Q: A tryptophan on a strand marks this site on the target, nicotinamide riboside kinase 2 isoform X1 from Planococcus citri. What should I know before following a 63-residue minibinder against it?

Target: MSSWIVVGFGGVTCGGKTTISNELHKMIPNSVIIHQDDYFHPMGSEVLEYIEEVQHYNWDTVTAIDSERMINDVKQIISCKSHGDGGVLIVEGTLVLHIEQLRRLCDFKYYLTLPYTISKQRRCRKNYEIPDPPLNFDKIVWPAYLRHTEQLEQLDSTIRFVDTNDNDESTVIRNIMSDLSSVRTFNTPSNR

Starting binder: QAADIELSDDDRELAQVLRRLRARNPSAEFDGNAESLFKLIFGRPFDPDSEADRAFYERYFLQ

Predicted starting complex, target first:
């Protein structure tokens, strides 16, 4: 029914999800981006787990995300008609693909990976409003990423795993645009 | 047609959904711009020289 193409980006922290999504948005004028970072439960929520060893909340789990609100927002967009061949909805976030209802809505699914040392270096250089505690990356972020990656490898064979350390940004973007161009959603009500 | 814009029910619905999403997600920029939004809603580019286009964008997406 939907005239929208939905593209999901998951993956490693600081792996380029937001950067690649923004470049795709510039190249696809009829696109919208939804950022999972806008859907975390607020501090003080009962569902958030505090990790005493790290003195930090566990933000790297699906239960930290208000998935119902995110799913509903995605559904509201794609239920609208848009002009021509329709719009492109880009949904990006570390755990987008781990939320089954979001994953099922994606026409294309990309999971970005990095080696440990590159991911840690980029995370440490990032200018956060509240800096990570010293143990956060090694005790929470990276172990969660490893578990999440293993889960997806066994869950959905249509997910494209992309090592963004081995592939430059322009090559990744070109390959994604090629994937999008290979599929046209011609919404005819009749079966041929 | 940009000037004195009348929206179909479908175009109005999409514009209202996008406006609400932008308002609810203030901590990260909703990455629509006038060109992208006009292509989505009207199927044509935003005209920066059009007072009607600028007024529509301000009314629906900057307030």
């Amino acid at each position: 029914m939907s005239s929208w193409i939905v593209v999901g980006f998951g993956g490693v922290t600081c792996g380029g999800k937001t950067t690649i999504s923004n470049e795709l948005h510039k190249m696809i004028p009829n696109s919208v981006i939804i950022h999972q970072d806008d859907y975390f439960h607020p501090m003080g929520s009962e569902v958030l787990e505090y990790i005493e060893e790290v003195q930090h909340y566990n933000w790297d789990t699906v239960t930290a995300i208000d998935s119902e609100r995110m799913i509903n927002d995605v559904k509201q967009i794609i239920s609208c008609k848009s002009h021509g061949d329709g719009g492109v909805l880009i949904v990006e976030g570390t755990l987008v693909l781990h939320i089954e209802q979001l994953r099922r809505l994606c026409d294309f699914k990309y999971y970005l990976t990095l080696p440990y040392t590159i991911s840690k270096q980029r995370r440490c250089r990032k200018n956060y409003e509240i800096p990570d505690p010293p143990l956060n990356f090694d005790k929470i972020v990276w172990p969660a990423y490893l578990r999440h990656t293993e889960q997806l490898e066994q869950l959905d064979s249509t997910i494209r795993f992309v090592d963004t350390n081995d592939n430059d940004e322009s090559t990744v973007i070109r390959n994604i645009m090629s994937d999008l161009s290979s599929v046209r959603t011609f919404n005819t009500p009749s079966n041929r | 047609q940009a000037a004195d814009i009348e929206l179909s029910d479908d175009d109005r619905e999409l514009a209202q959904v996008l406006r609400r999403l932008r308002a609810r997600n203030p901590s990260a920029e909703f990455d629509g711009n006038a060109e992208s939004l006009f292509k989505l809603i009207f199927g044509r580019p935003f005209d920066p020289d059009s007072e009607a286009d600028r007024a529509f964008y301000e009314r629906y997406f900057l307030q």

A: Every structure and change in binding here is a computer prediction, and none is an experimental observation. Each trial mutates the current lead, initially the starting binder, and is compared with it.

Q: What does Leu14Lys, in the binder's first helix, do?

A: It is predicted to bind more weakly and is dropped. Leucine rests against target Trp4, Cys80 and Ser82, while the lysine variant cannot be placed reliably. A charge probably suits this largely nonpolar patch poorly.

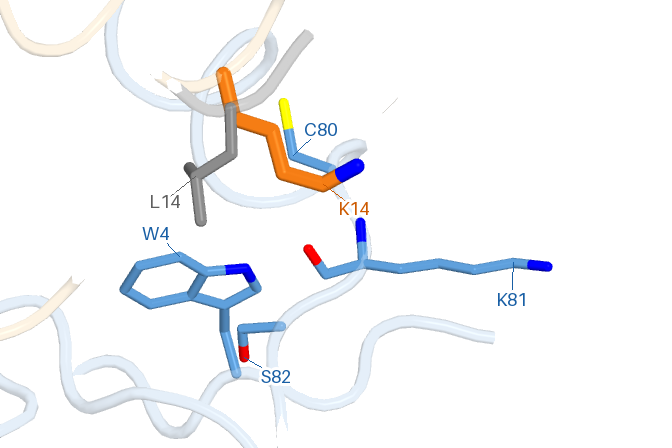
Leu14Lys near target Trp4 and Cys80, with the old side chain gray, the new one orange and target residues blue. In every panel, a dashed line is a polar contact in that particular model; only those that persist from model to model count as bonds in the text.

Q: And Ala28Asp, in the second helix?

A: It is predicted to be neutral, so the lead stays. Alanine only grazes target Asp38, and aspartate finds no lasting partner.

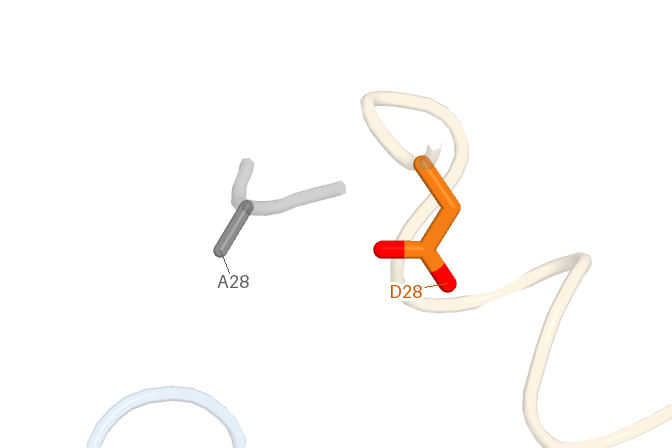
Ala28Asp, with no target residue close enough to draw.

Q: What about Leu14Val, Asp31Asn and Lys39Met together?

A: They rank about the same and are not kept. Valine merely brushes target Cys80 and Lys81, and asparagine gives up aspartate's hydrogen bonds to target His25 and His35. Methionine, like lysine, lies against target Pro29 and Asn30. The contacts don't explain why these losses are tolerated.

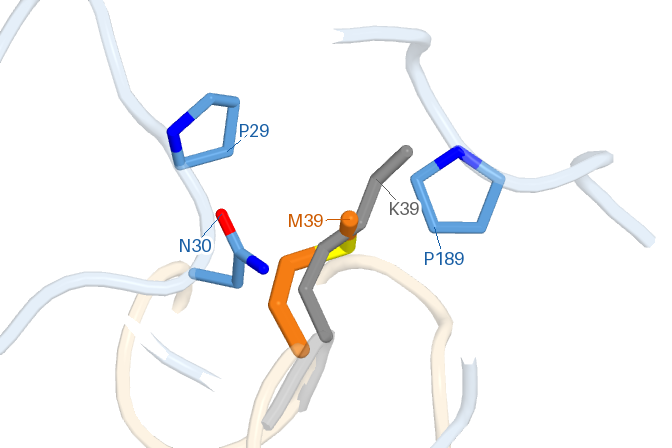
Lys39Met beside target Pro29 and Asn30.

Q: How do Leu14Ile and Leu21Phe, both in the first helix, fare?

A: The pair comes out behind in the prediction and is discarded. Leu21 had touched target Asp73, but the variant's position is uncertain. Either branching near the backbone at 14 or a ring at 21 could spoil the fit.

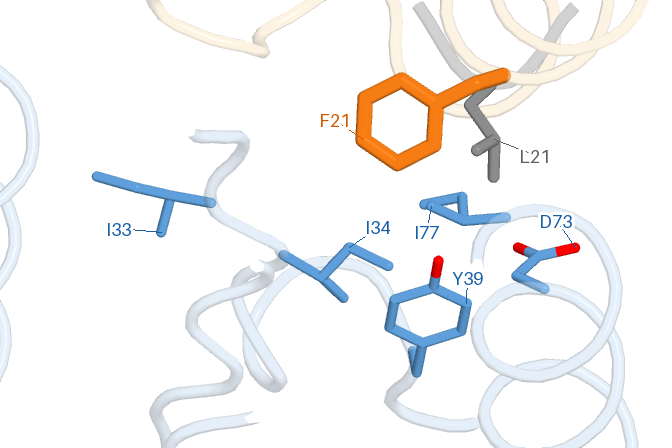
Leu21Phe near target Ile34, Asp73 and Ile77.

Q: And Asp10Tyr with Leu21Trp?

A: This ranks worse, leaving the lead unchanged. Asp10 had leaned on target Lys81, and no dependable binding arrangement emerges with the two rings. Bulk at 21 is again a suspect, though untested alone.

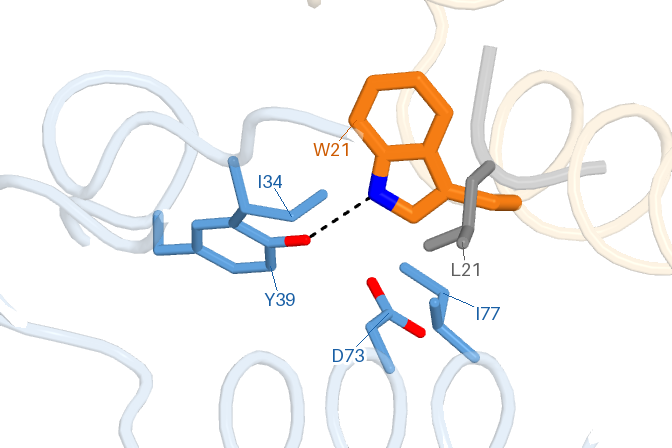
Leu21Trp near target Ile34, Tyr39 and Asp73.

Q: What happens with Leu18Ile, in the same helix?

A: It is predicted to be deleterious and is set aside. Leucine meets target Val32, whereas the isoleucine variant has no trustworthy placement. The two are equal in size, so shape or helix preference probably matters.

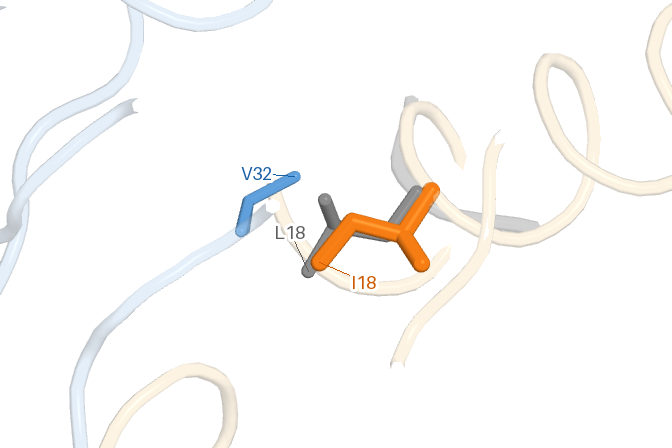
Leu18Ile beside target Val32.

Q: What about Phe30Thr, in the second helix?

A: It is predicted to bind much more tightly and becomes the current lead. Phenylalanine touched target Val32, yet threonine makes no steady contact. Elsewhere, hydrogen bonds form from binder Asp10 to target Lys81's backbone and from binder Glu13 to target Gln76, while those from binder Asp11 and Ile41 to target His83 disappear. Removing the ring may let the binder seat differently.

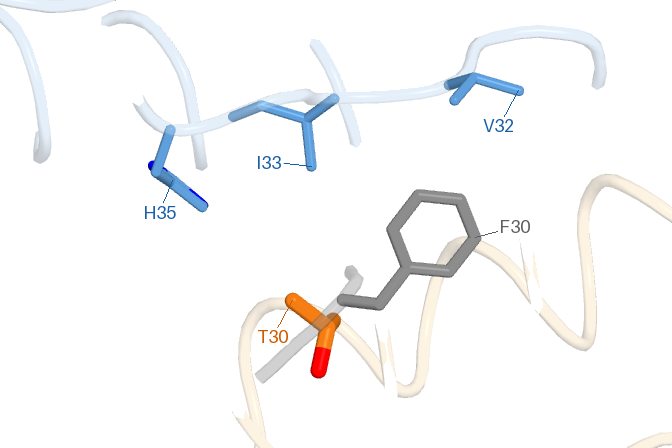
Phe30Thr near target Val32, Ile33 and His35.

Q: How do Leu14Asp, Arg20Tyr and Arg24Gln do?

A: They rank far worse and are dropped. The variant, which cannot be docked with confidence, puts a charge where leucine met target Trp4, Ile77 and Cys80. It also removes Arg20, which formed a salt bridge with target Asp73 and a hydrogen bond to Gln76. Either could outweigh any relief from removing Arg24's charge beside target Arg69.

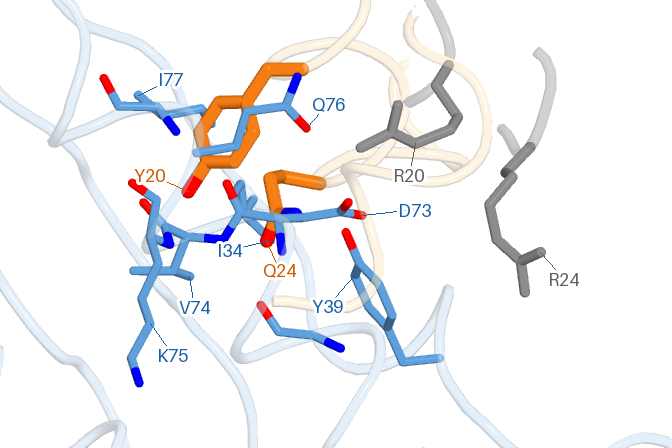
Arg20Tyr and Arg24Gln near target Tyr39, Asp73 and Gln76.

Q: And Asp10Trp, Arg24Tyr and Leu40Ile?

A: The prediction is about level, so the lead stands. Tryptophan spreads over target Ser79 to Lys81 but loses the backbone hydrogen bond, and tyrosine hydrogen-bonds to target Arg69 and Asp73. Isoleucine, in the second helix, loses leucine's contact with target Trp4. Gains and losses may cancel.

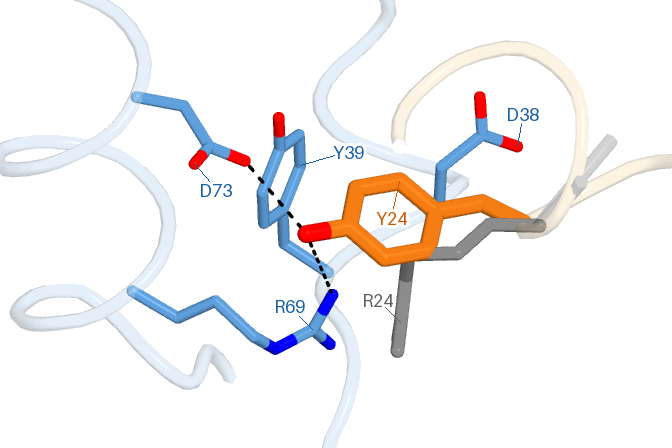
Arg24Tyr among target Asp38, Tyr39, Arg69 and Asp73.

Q: What do Ser36Asn and Ile41Val, in the second helix, do?

A: They come out ahead in the prediction and are carried forward. Serine bonded to the backbone of target Pro29 and Ser31; the longer asparagine keeps the Ser31 bond, rests on Pro29 and hydrogen-bonds to target His25. Valine, like isoleucine, only skims target His83, to which binder Asp11 bonds again. Neither mutation can take sole credit.

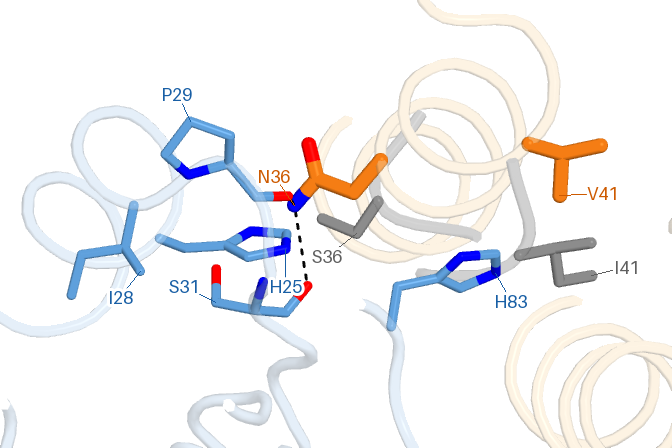
Ser36Asn and Ile41Val near target His25, Pro29, Ser31 and His83.

Q: What about Leu18Phe with Asn33Ile?

A: Predicted binding is much weaker, and the pair is discarded. Both original residues touched target Val32, and Asn33, in the second helix, hydrogen-bonded to target His25 and the backbone of target Ile33. No reliable complex emerges, perhaps because isoleucine's side chain cannot make those bonds or the ring crowds the interface.

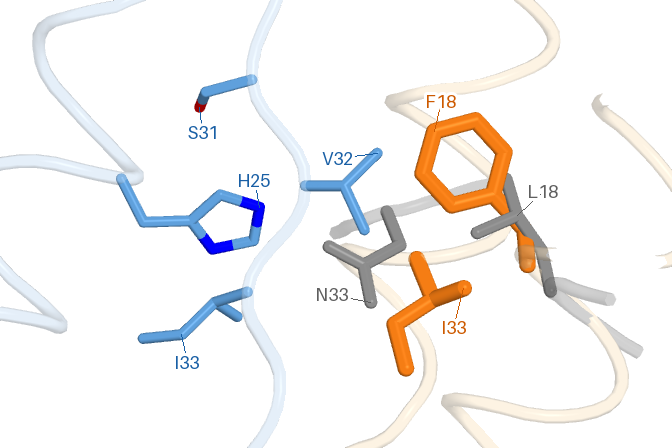
Leu18Phe and Asn33Ile near target His25, Val32 and Ile33.

Q: And Leu21Glu alone?

A: It is predicted to be strongly deleterious and is not kept. Leucine sits against target Ile34 and Asp73, while the variant's placement is doubtful. Glutamate would plausibly be unwelcome between a hydrophobic residue and another acid.

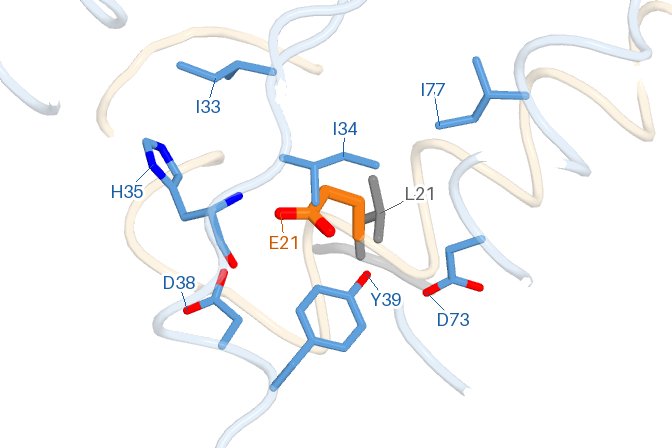
Leu21Glu near target Ile34, Asp38 and Asp73.

Q: How do Asn25Arg, in the loop after the first helix, and Gly32Arg, in the second, fare?

A: They rank better and form the new lead. Arg25 turns a hydrogen bond with target Asp38 into a salt bridge. Where glycine hardly reached target His25, Arg32 lies along His25 and Lys26, despite the lysine's like charge. Either change could supply the gain.

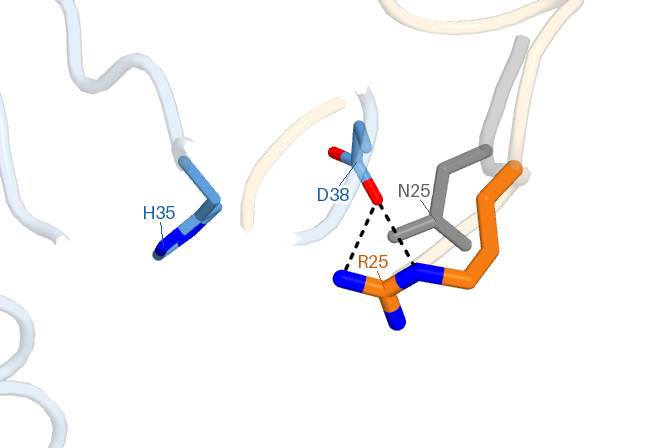
Asn25Arg near target His35 and Asp38.

Q: What about Asp10Tyr with Asn36Ser?

A: This falls far behind in the prediction and is dropped. Tyrosine keeps aspartate's contact with target Cys80 but loses Lys81. Serine preserves the backbone bonds to target Pro29 and Ser31 but no longer nestles against Pro29. These modest losses don't fully explain so large a drop.

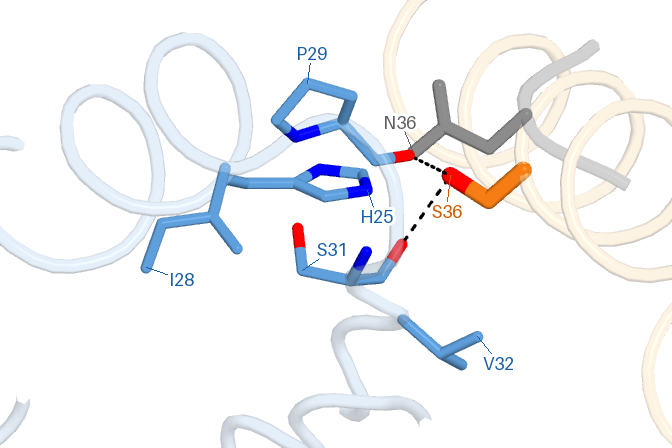
Asn36Ser near target Pro29 and Ser31.

Q: And Ile5Val, Leu21Met and Ala23Lys?

A: The trio is predicted to bind more tightly and becomes the current lead. Methionine touches target Ile34 just as leucine did. Positions 5, in the opening loop, and 23, in the first helix, have no steady target contact before or after, so the contacts leave the gain unexplained.

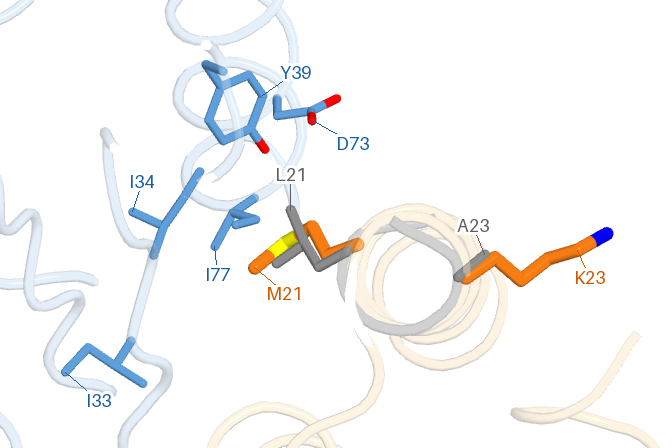
Leu21Met and Ala23Lys, with target Ile34, Tyr39 and Asp73.

Q: What do Glu13Ile, in the first helix, and Tyr60Phe, in the third, do?

A: They rank worse, and the lead stays. Glutamate lies against target Gln76 and Cys80, but isoleucine reaches only Cys80. Neither residue at 60 engages the target.

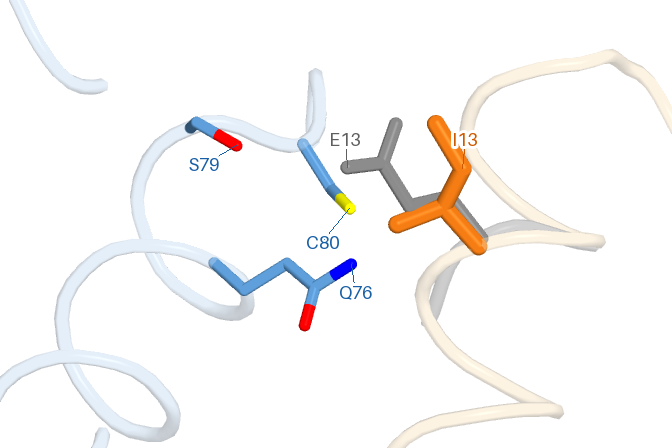
Glu13Ile near target Gln76, Ser79 and Cys80.

Q: And Glu13Ile with Lys39Tyr?

A: This is predicted to bind more weakly and is discarded. Isoleucine again loses target Gln76. Tyrosine reaches target Pro29 and Asn30, which lysine no longer held, but binder Asp11 lets go of target His83. The shared Glu13Ile is a likely cause, though never isolated.

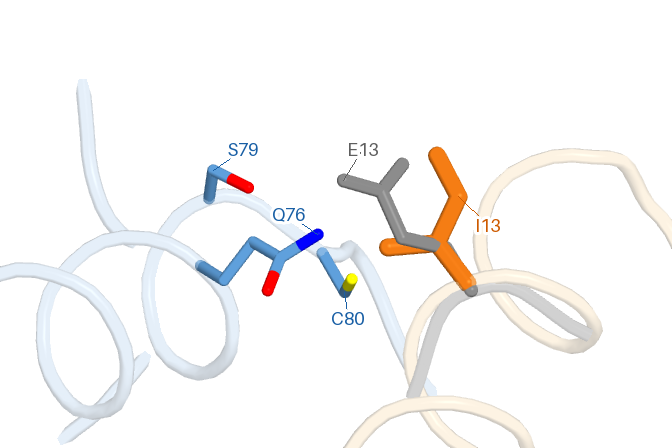
Glu13Ile beside target Gln76 and Cys80.

Q: Which design is best overall?

A: The one combining Phe30Thr, Ser36Asn, Ile41Val, Asn25Arg, Gly32Arg, Ile5Val, Leu21Met and Ala23Lys. It ranks far better than the start, with a confidently predicted interface.

Final binder: QAADVELSDDDRELAQVLRRMRKRRPSAETDRNAENLFKLVFGRPFDPDSEADRAFYERYFLQ

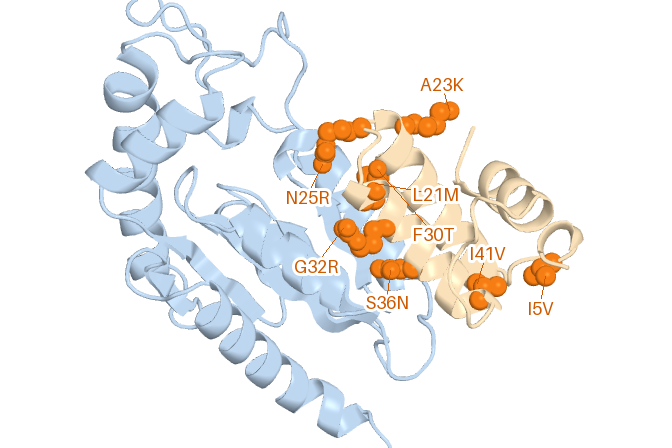
The final complex, with the target pale blue, the binder pale orange and side chains changed from the start as orange spheres.

Q: What does this target want from a binder?

A: The predictions favor a nonpolar stripe along the first helix: Leu14 against target Trp4, Ile77 and Cys80, Val17 against Ile77, Leu18 against Val32, and Met21 or leucine against Ile34.

Around it they favor polar side chains. Binder Arg20 and Arg24 pair with target Asp73, and Arg25 with target Asp38. Binder Asp10, Asp11 and Glu13 meet target Lys81, His83 and Gln76, respectively. Binder Asn33 and Asn36 hydrogen-bond to the target backbone between Pro29 and Ile33. At binder position 30, threonine is strongly preferred to phenylalanine.

They disfavor lysine at 14, isoleucine at 18 and glutamate at 21. Aspartate at 14, rings at 18 or 21, tyrosine at 10 and isoleucine at 13 or 33 also look risky, although these appear only alongside other mutations.